Nanobody design against the bacillithiol system redox-active protein YtxJ

A proline, set directly after a cysteine at the end of a short loop, marks the binding site on YtxJ from Gemmatimonadota. The binder is a nanobody (VHH), numbered sequentially along its chain and not by an antibody scheme. All structures and outcomes here are computed, with no measured affinities behind them.

Target sequence: MLRISSEADVDSALSQPLAILYKHSPICPTSGMAYEEMRSLHHLHGDVPVYVVDVVQARPLSRYIAERAGVVHASPQAIILRAGIPAWHASHFDIRAEVIARRLTLLKAETKVQEDSA

Starting nanobody: QVQLVESGGGLVQAGGSLRLSCAASGRGFSIEAMGWFRQAPGKERDIVAAISWSGGSTYYADSVKGRFTISRDNAKNTVYLQMNSLKPEDTAVYYCNALYKDYDTGEYLISWGQGTQVTVSS

Folding the sequences together gives this model.
């Protein structure tokens, strides 16, 4: 998983065909579970980059992400970005590796169908 | 705002046990999760354990797995930490926190307790 600390890092995540932006909060009681879910997800889908921001250390960056991705801020929060557009997001206990993995599989299948139809 | 009151800290010999309690009070909120954190002198405050309020899912830091048990009483808005097989390395100020949703604003907020000292002597 890739730790990020600048707007350029966020812009790099937005340029990916498929990426996950994970906002981590070390002071939230749900963060331990959320982080473990994100690690498990990345193990299952190592081809999808996971960008991690610490929202306590990087509050302006957290606001930048909300503005650029168009997703209301929460932490911990996971956002699936497809070509820079939010395709799915969840916060707190809704951050589940199994759920995200199924969503990634569907998004990958949609991309393949669109390519075959063009 | 949610107010949190911890209790149950103290001095204990290595190998001993303590039970911490933290009660949440206030109006117009729903608890989503509660957790225990600890801070030893010169160190950052680190998560120890957490529990979801509706489903009872738990999380433990590796350093406490098998020795500490988090539990909840939803009716009393109270979280507990049973600490067994205590080690001198467990010496710290233990803080309770809660993630809750404010009914009026719909916002998720975090409140902290004042902390309770746990000292484990060898």
């Amino acid at each position: 998983m890739l730790r990020i600390s600048s707007e350029a890092d966020v812009d790099s995540a937005l340029s990916q065909p498929l990426a996950i932006l994970y906002k981590h909060s070390p002071i939230c009681p749900t963060s331990g579970m959320a982080y473990e879910e994100m690690r498990s997800l990345h193990h299952l889908h190592g081809d999808v980059p996971v960008y991690v921001v610490d929202v306590v250390q990087a509050r302006p960056l957290s606001r930048y992400i909300a503005e650029r991705a168009g997703v209301v801020h929460a932490s911990p929060q996971a956002i699936i970005l497809r070509a820079g557009i939010p395709a799915w997001h969840a916060s707190h206990f809704d951050i589940r590796a199994e759920v995200i993995a199924r969503r990634l599989t569907l998004l990958k299948a949609e991309t393949k169908v669109q390519e075959d139809s063009a | 705002q949610v107010q949190l009151v911890e209790s149950g800290g103290g001095l204990v010999q290595a190998g001993g046990s303590l039970r911490l309690s933290c009660a949440a009070s206030g109006r117009g909120f729903s608890i989503e999760a509660m957790g225990w954190f600890r801070q030893a002198p010169g160190k950052e405050r680190d998560i120890v354990a957490a529990i979801s309020w509706s489903g009872g899912s738990t999380y433990y830091a590796d350093s406490v797995k098998g020795r500490f048990t988090i539990s909840r009483d939803n009716a009393k808005n109270t979280v507990y930490l049973q600490m067994n097989s205590l080690k001198p390395e467990d010496t710290a100020v233990y803080y309770c926190n809660a993630l809750y949703k404010d009914y009026d604003t719909g916002e998720y907020l975090i409140s902290w307790g004042q902390g309770t000292q746990v000292t484990v002597s060898s």

That proline is target P29, preceded by I27 and C28 and followed by a helix bearing T30, G32, M33 and E36. A second loop supplies H92 and F93. In the starting model, binder A33, F37, A50, N97 and L99 surround P29, while binder Y59 lies along the helix. Each variant is compared with the working design, the best one so far.

Variant 1. Swapping G to P at position 35, S to G at 52 and Y to E at 59 is strongly disfavored by the calculation. No reliable pose emerges. Previously, binder G35 grazed target P29, S52 touched target F93, and Y59 covered target G32, M33 and E36. Proline may distort the strand, and glutamate would put negative charge near E36, but the effects cannot be separated.

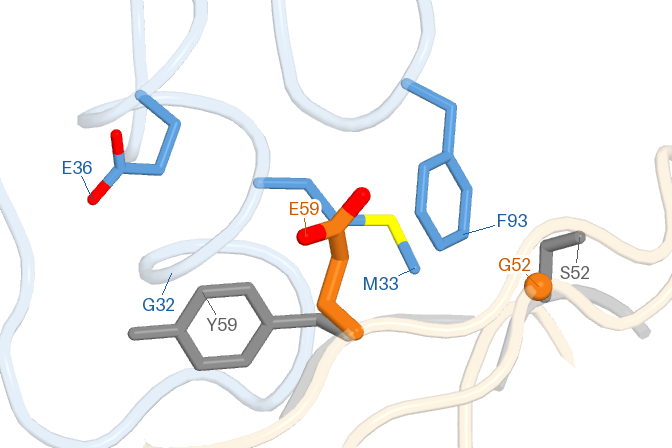
Y to E at 59 and S to G at 52, laid onto the earlier pose near target G32, M33, E36 and F93, with old side chains gray, new ones orange and target residues blue. Only one of the repeated predictions is pictured each time, with dashes for its possible hydrogen bonds; the text follows the consensus of the predictions, so the two can differ.

Variant 2. With E to Y at position 32 and Y to E at 103, predicted affinity rises. In CDR1, E32 only brushed target F93, whereas Y32 rests against target T30, H92 and F93. Binder S57 also reaches F93, though L99 loses target C28. An aromatic ring plausibly suits this ring-rich patch, and position 103 makes no lasting contact either way, but neither swap is tested alone. Both enter the working design.

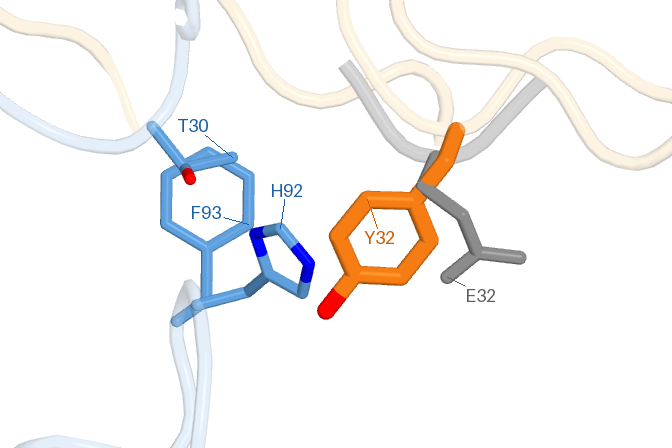
E to Y at 32, with target T30, H92 and F93.

Variant 3. Y to F at position 59 plus I to S at 110 is predicted to bind far more weakly. The complex cannot be placed with confidence. The swaps remove a hydroxyl beside the target helix and a hydrophobic side chain that lay on target I27 and C28; either could matter.

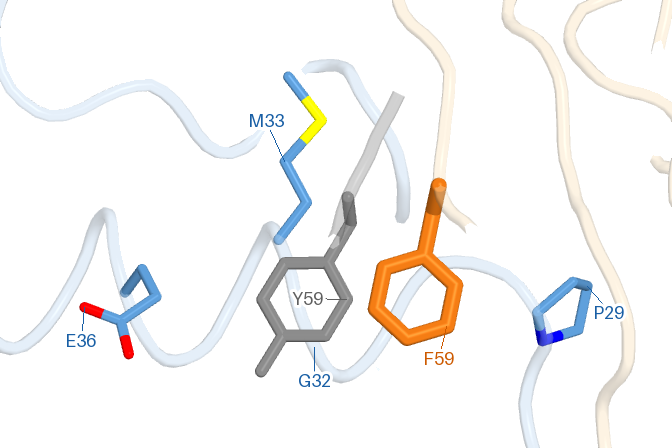
Y to F at 59, with target P29, G32, M33 and E36.

Variant 4. The modelled interaction gets much weaker with N to V at position 97, L to Y at 99 and I to V at 110. These CDR3 residues met target I27, C28, P29 and H92, and no dependable pose remains. Valine cannot make the hydrogen bond that N97 gave the I27 backbone, and tyrosine may crowd P29.

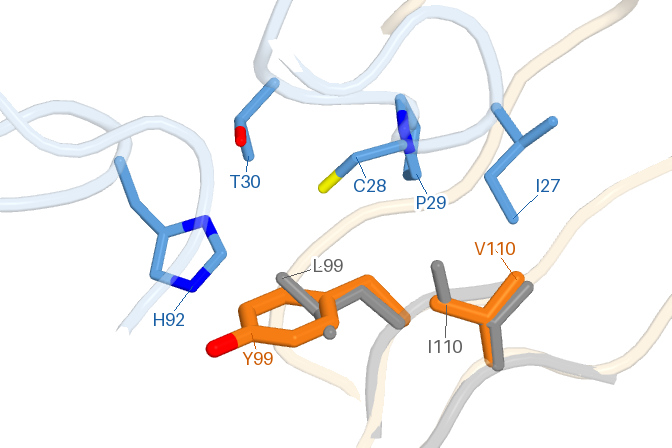
L to Y at 99 and I to V at 110, overlaid on the earlier pose beside target I27, C28, P29 and H92.

Variant 5. Y to F at position 32 with A to F at 50 is expected to reduce affinity greatly. The model settles on no clear binding mode. Binder Y32, which met target T30, H92 and F93, loses only a hydroxyl. Binder A50 already touched target P29, so a ring there is the likelier, though unproven, problem.

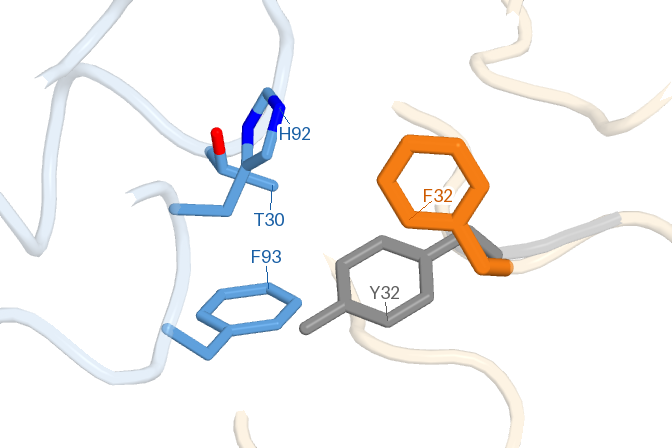
Y to F at 32, overlaid on the earlier pose beside target T30, H92 and F93.

Variant 6. S to R at position 52, on its own, makes predicted affinity fall. Arginine meets target F93 as serine did, but binder I47 loses target P29, S57 loses F93 and I110 loses target I27. In this setting, the longer CDR2 side chain seems to unsettle other contacts.

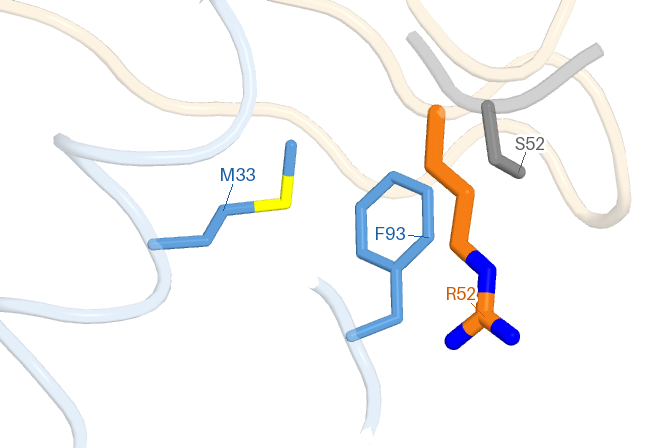
S to R at 52, with target M33 and F93.

Variant 7. S to D at position 52 and L to N at 99 are heavily disfavored by the calculation. No trustworthy pose is found. Aspartate would bring a negative charge to target F93, and asparagine would replace leucine's nonpolar contact with target P29 and H92. Both look poorly matched to these surfaces.

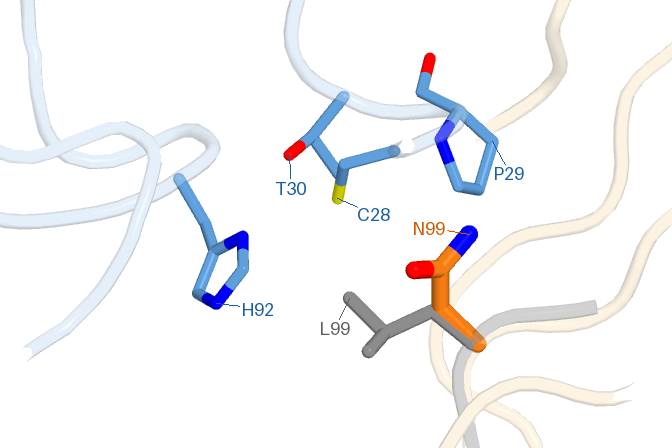
L to N at 99, overlaid on the earlier pose beside target C28, P29, T30 and H92.

Variant 8. After G to D at position 55, the nanobody is predicted to bind more weakly. Neither residue holds a contact with the target, but nearby binder S57 comes away from target F93. An indirect effect on the CDR2 turn is possible.

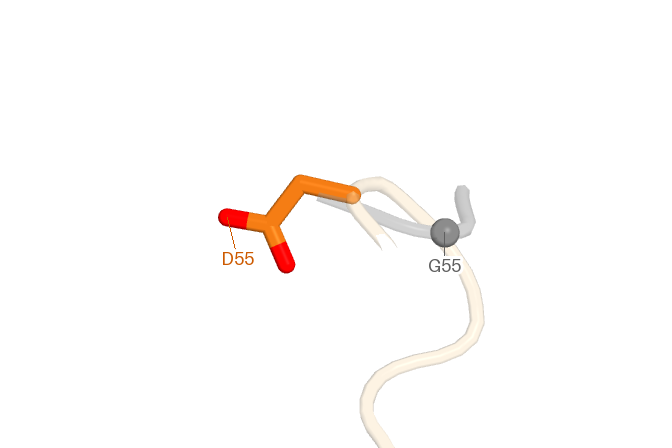
G to D at 55, with no target residue near enough to draw.

Variant 9. With A to W at position 33 and Y to H at 59, predicted affinity drops sharply. The pose becomes uncertain. Binder A33 fitted against both target P29 and F93, where tryptophan probably lacks room, and histidine offers the target helix a smaller, more polar ring than Y59 did.

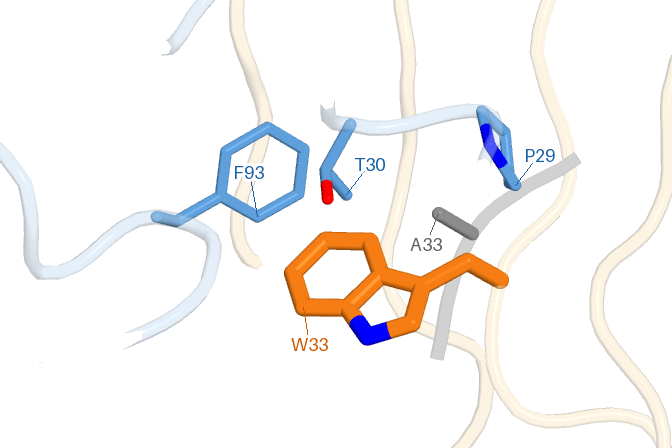
A to W at 33, with target P29, T30 and F93.

Variant 10. S to R at position 52, Y to F at 59 and Y to E at 100 are together expected to enhance affinity. Binder R52 keeps target F93, F59 keeps target G32, M33 and E36, and position 100 stays out of steady contact. Elsewhere, binder L99 gains target C28 and Y108 gains target H92, while Y32 loses target T30 and both F37 and I47 lose P29. Since R52 alone was disfavored, the combination appears to matter, though the contacts do not show why. All three swaps are carried forward.

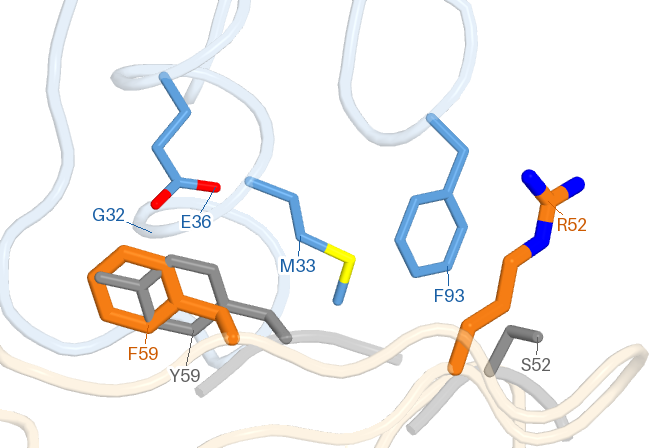
Y to F at 59 and S to R at 52, with target G32, M33, E36 and F93.

Variant 11. Y to M at position 32 with F to Y at 59 makes the modelled interaction much weaker. Methionine skims target F93, as Y32 does in the working design, and Y59 covers the same helix residues as F59. These unchanged contacts leave the loss unexplained.

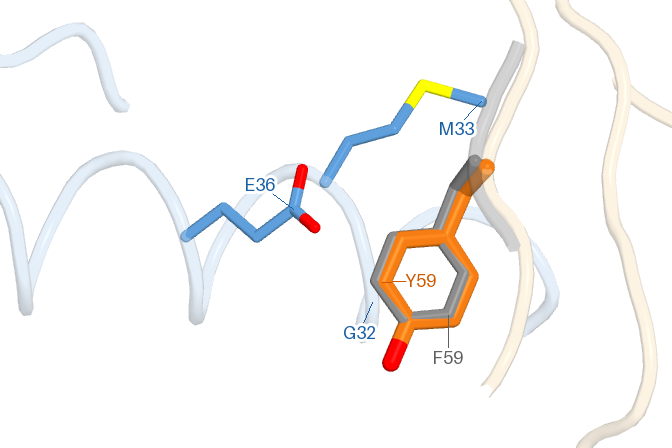
F to Y at 59, with target G32, M33 and E36.

Variant 12. A to V at position 50 and Y to F at 108 lower predicted affinity by a wide margin. Binder V50 still touches target P29, F108 still touches target H92, and F37 even regains P29. Extra bulk against the proline or the missing hydroxyl could be responsible, but the contacts show no clear cause.

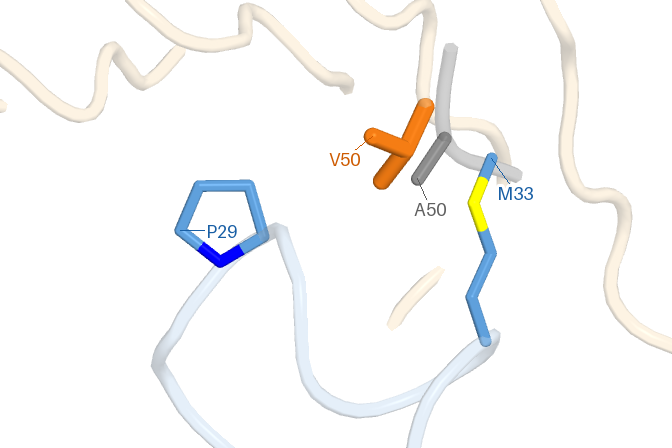
A to V at 50, with target P29 and M33.

Variant 13. R to K at position 52 combined with L to W at 99 is predicted to bind much more weakly. No convincing complex forms in the model. Lysine keeps the charge but lacks arginine's flat end for lying on target F93. Tryptophan may be too large for leucine's place among target C28, P29 and H92.

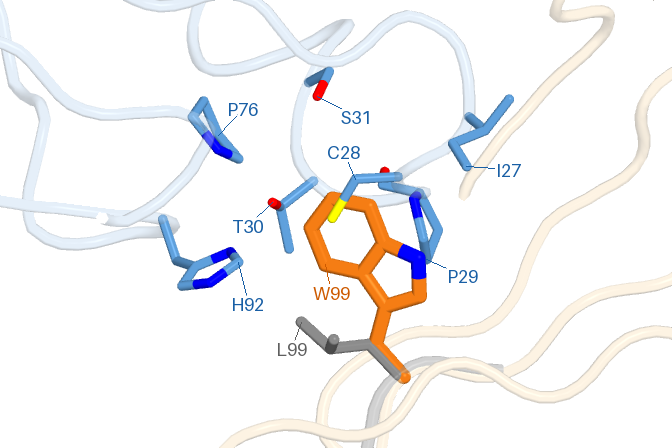
L to W at 99, overlaid on the earlier pose with target residues including C28, P29 and H92.

Variant 14. G to D at position 55, now in the newer working design, leaves predicted affinity about the same. Again the position has no steady target contact, and this time nothing is lost elsewhere. Its earlier cost seems to depend on the surrounding sequence. The swap is not kept.

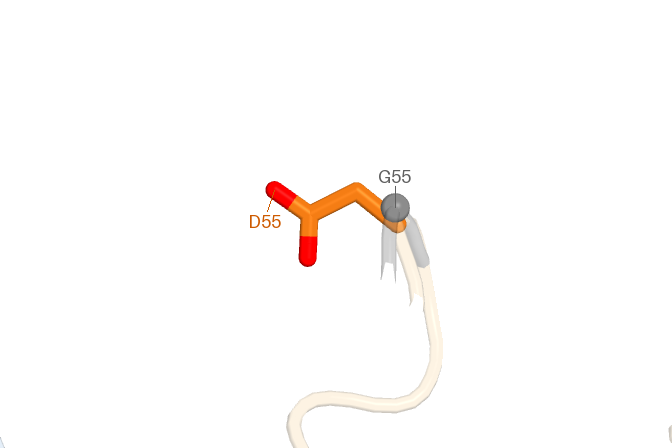
G to D at 55, with no target residue close enough to appear.

Variant 15. A to I at position 33 is strongly disfavored by the calculation. This single swap leaves no credible pose. Alanine sat against target P29 and F93, and isoleucine is also nonpolar, so size and branching are the probable obstacles. That reading also fits the tryptophan in variant 9.

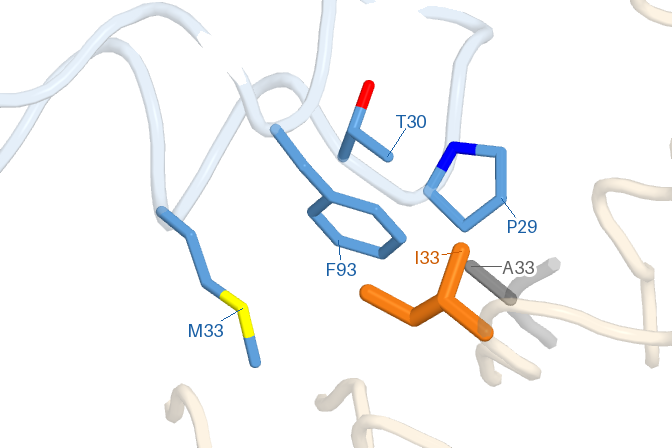
A to I at 33, with target P29, T30, M33 and F93.

Variant 16. With I to S at position 110, the modelled interaction gets stronger. Isoleucine touched target C28, while serine has no lasting contact. Binder F37 now reaches target C28 and P29, and Y32 recovers target T30, although L99 loses C28 and N97 loses its hydrogen bond to the I27 backbone. The smaller residue may let the target loop settle against the framework. S110 joins the working design. With F59 it was strongly disfavored in variant 3, which lacked R52 and E100, so its benefit appears conditional.

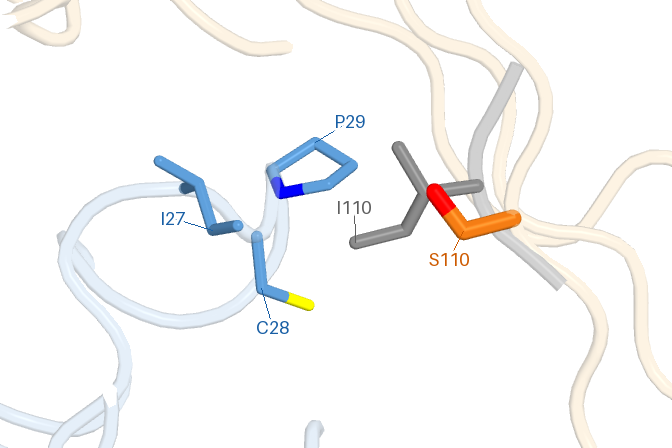
I to S at 110, with target I27, C28 and P29.

Variant 17. A to G at position 50 and Y to K at 108 are expected to reduce affinity severely. The model gives no reliable placement. Glycine removes the methyl group that touched target P29, and lysine replaces the ring against target H92 with a flexible, charged chain. Either loss could contribute.

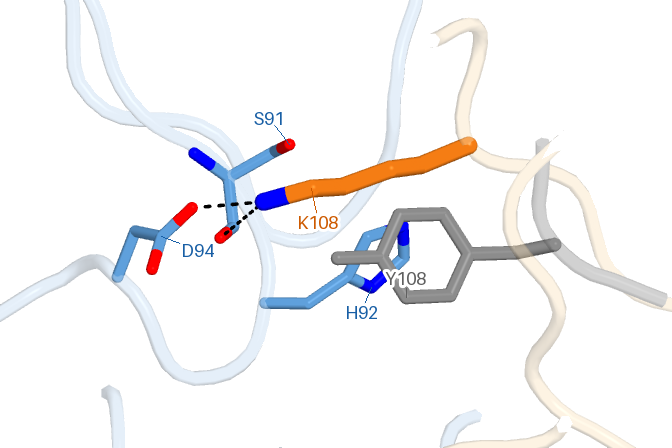
Y to K at 108, with target S91, H92 and D94.

Variant 18. F to L at position 59 makes predicted affinity fall steeply. A well-defined pose is lost with this swap alone. Phenylalanine spanned target G32, M33 and E36. Glycine leaves a flat spot on a helix, which a broad ring probably covers better than branched leucine can.

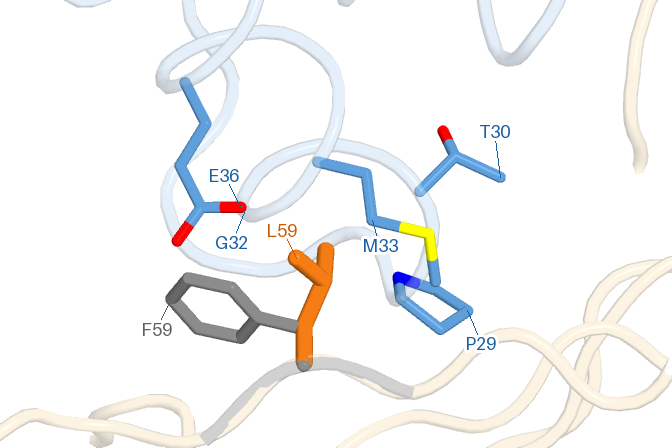
F to L at 59, overlaid on the earlier pose beside target G32, M33 and E36.

The best design overall is variant 16, which has a confidently modelled interface and is predicted to bind far more tightly than the start. It carries E to Y at 32, S to R at 52, Y to F at 59, Y to E at 100, Y to E at 103 and I to S at 110.

Final nanobody: QVQLVESGGGLVQAGGSLRLSCAASGRGFSIYAMGWFRQAPGKERDIVAAIRWSGGSTFYADSVKGRFTISRDNAKNTVYLQMNSLKPEDTAVYYCNALEKDEDTGEYLSSWGQGTQVTVSS

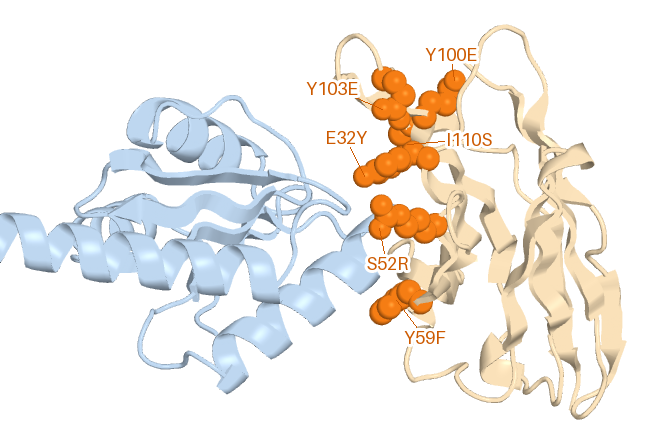
The whole final complex, with the target pale blue, the binder pale orange and side chains that differ from the start as orange spheres.

The predictions favor a close, mostly nonpolar fit around target P29, made by binder A33, F37, A50, N97 and L99, with framework F37 and W112 against target I27. Position 33 should stay small. Alanine at 50 and leucine at 99 are also worth keeping, although their replacements were only tried alongside other swaps.

Around that core, the predictions favor aromatic rings: binder F59 on the target helix at G32, M33 and E36, Y32 on target T30 and F93, and Y108 on target H92. Binder R52 against F93 and a small serine at 110 are favored in the final combination, but not in every background. The changes to avoid are added bulk beside P29, loss of the ring at 59 and, less certainly, a polar residue at 99.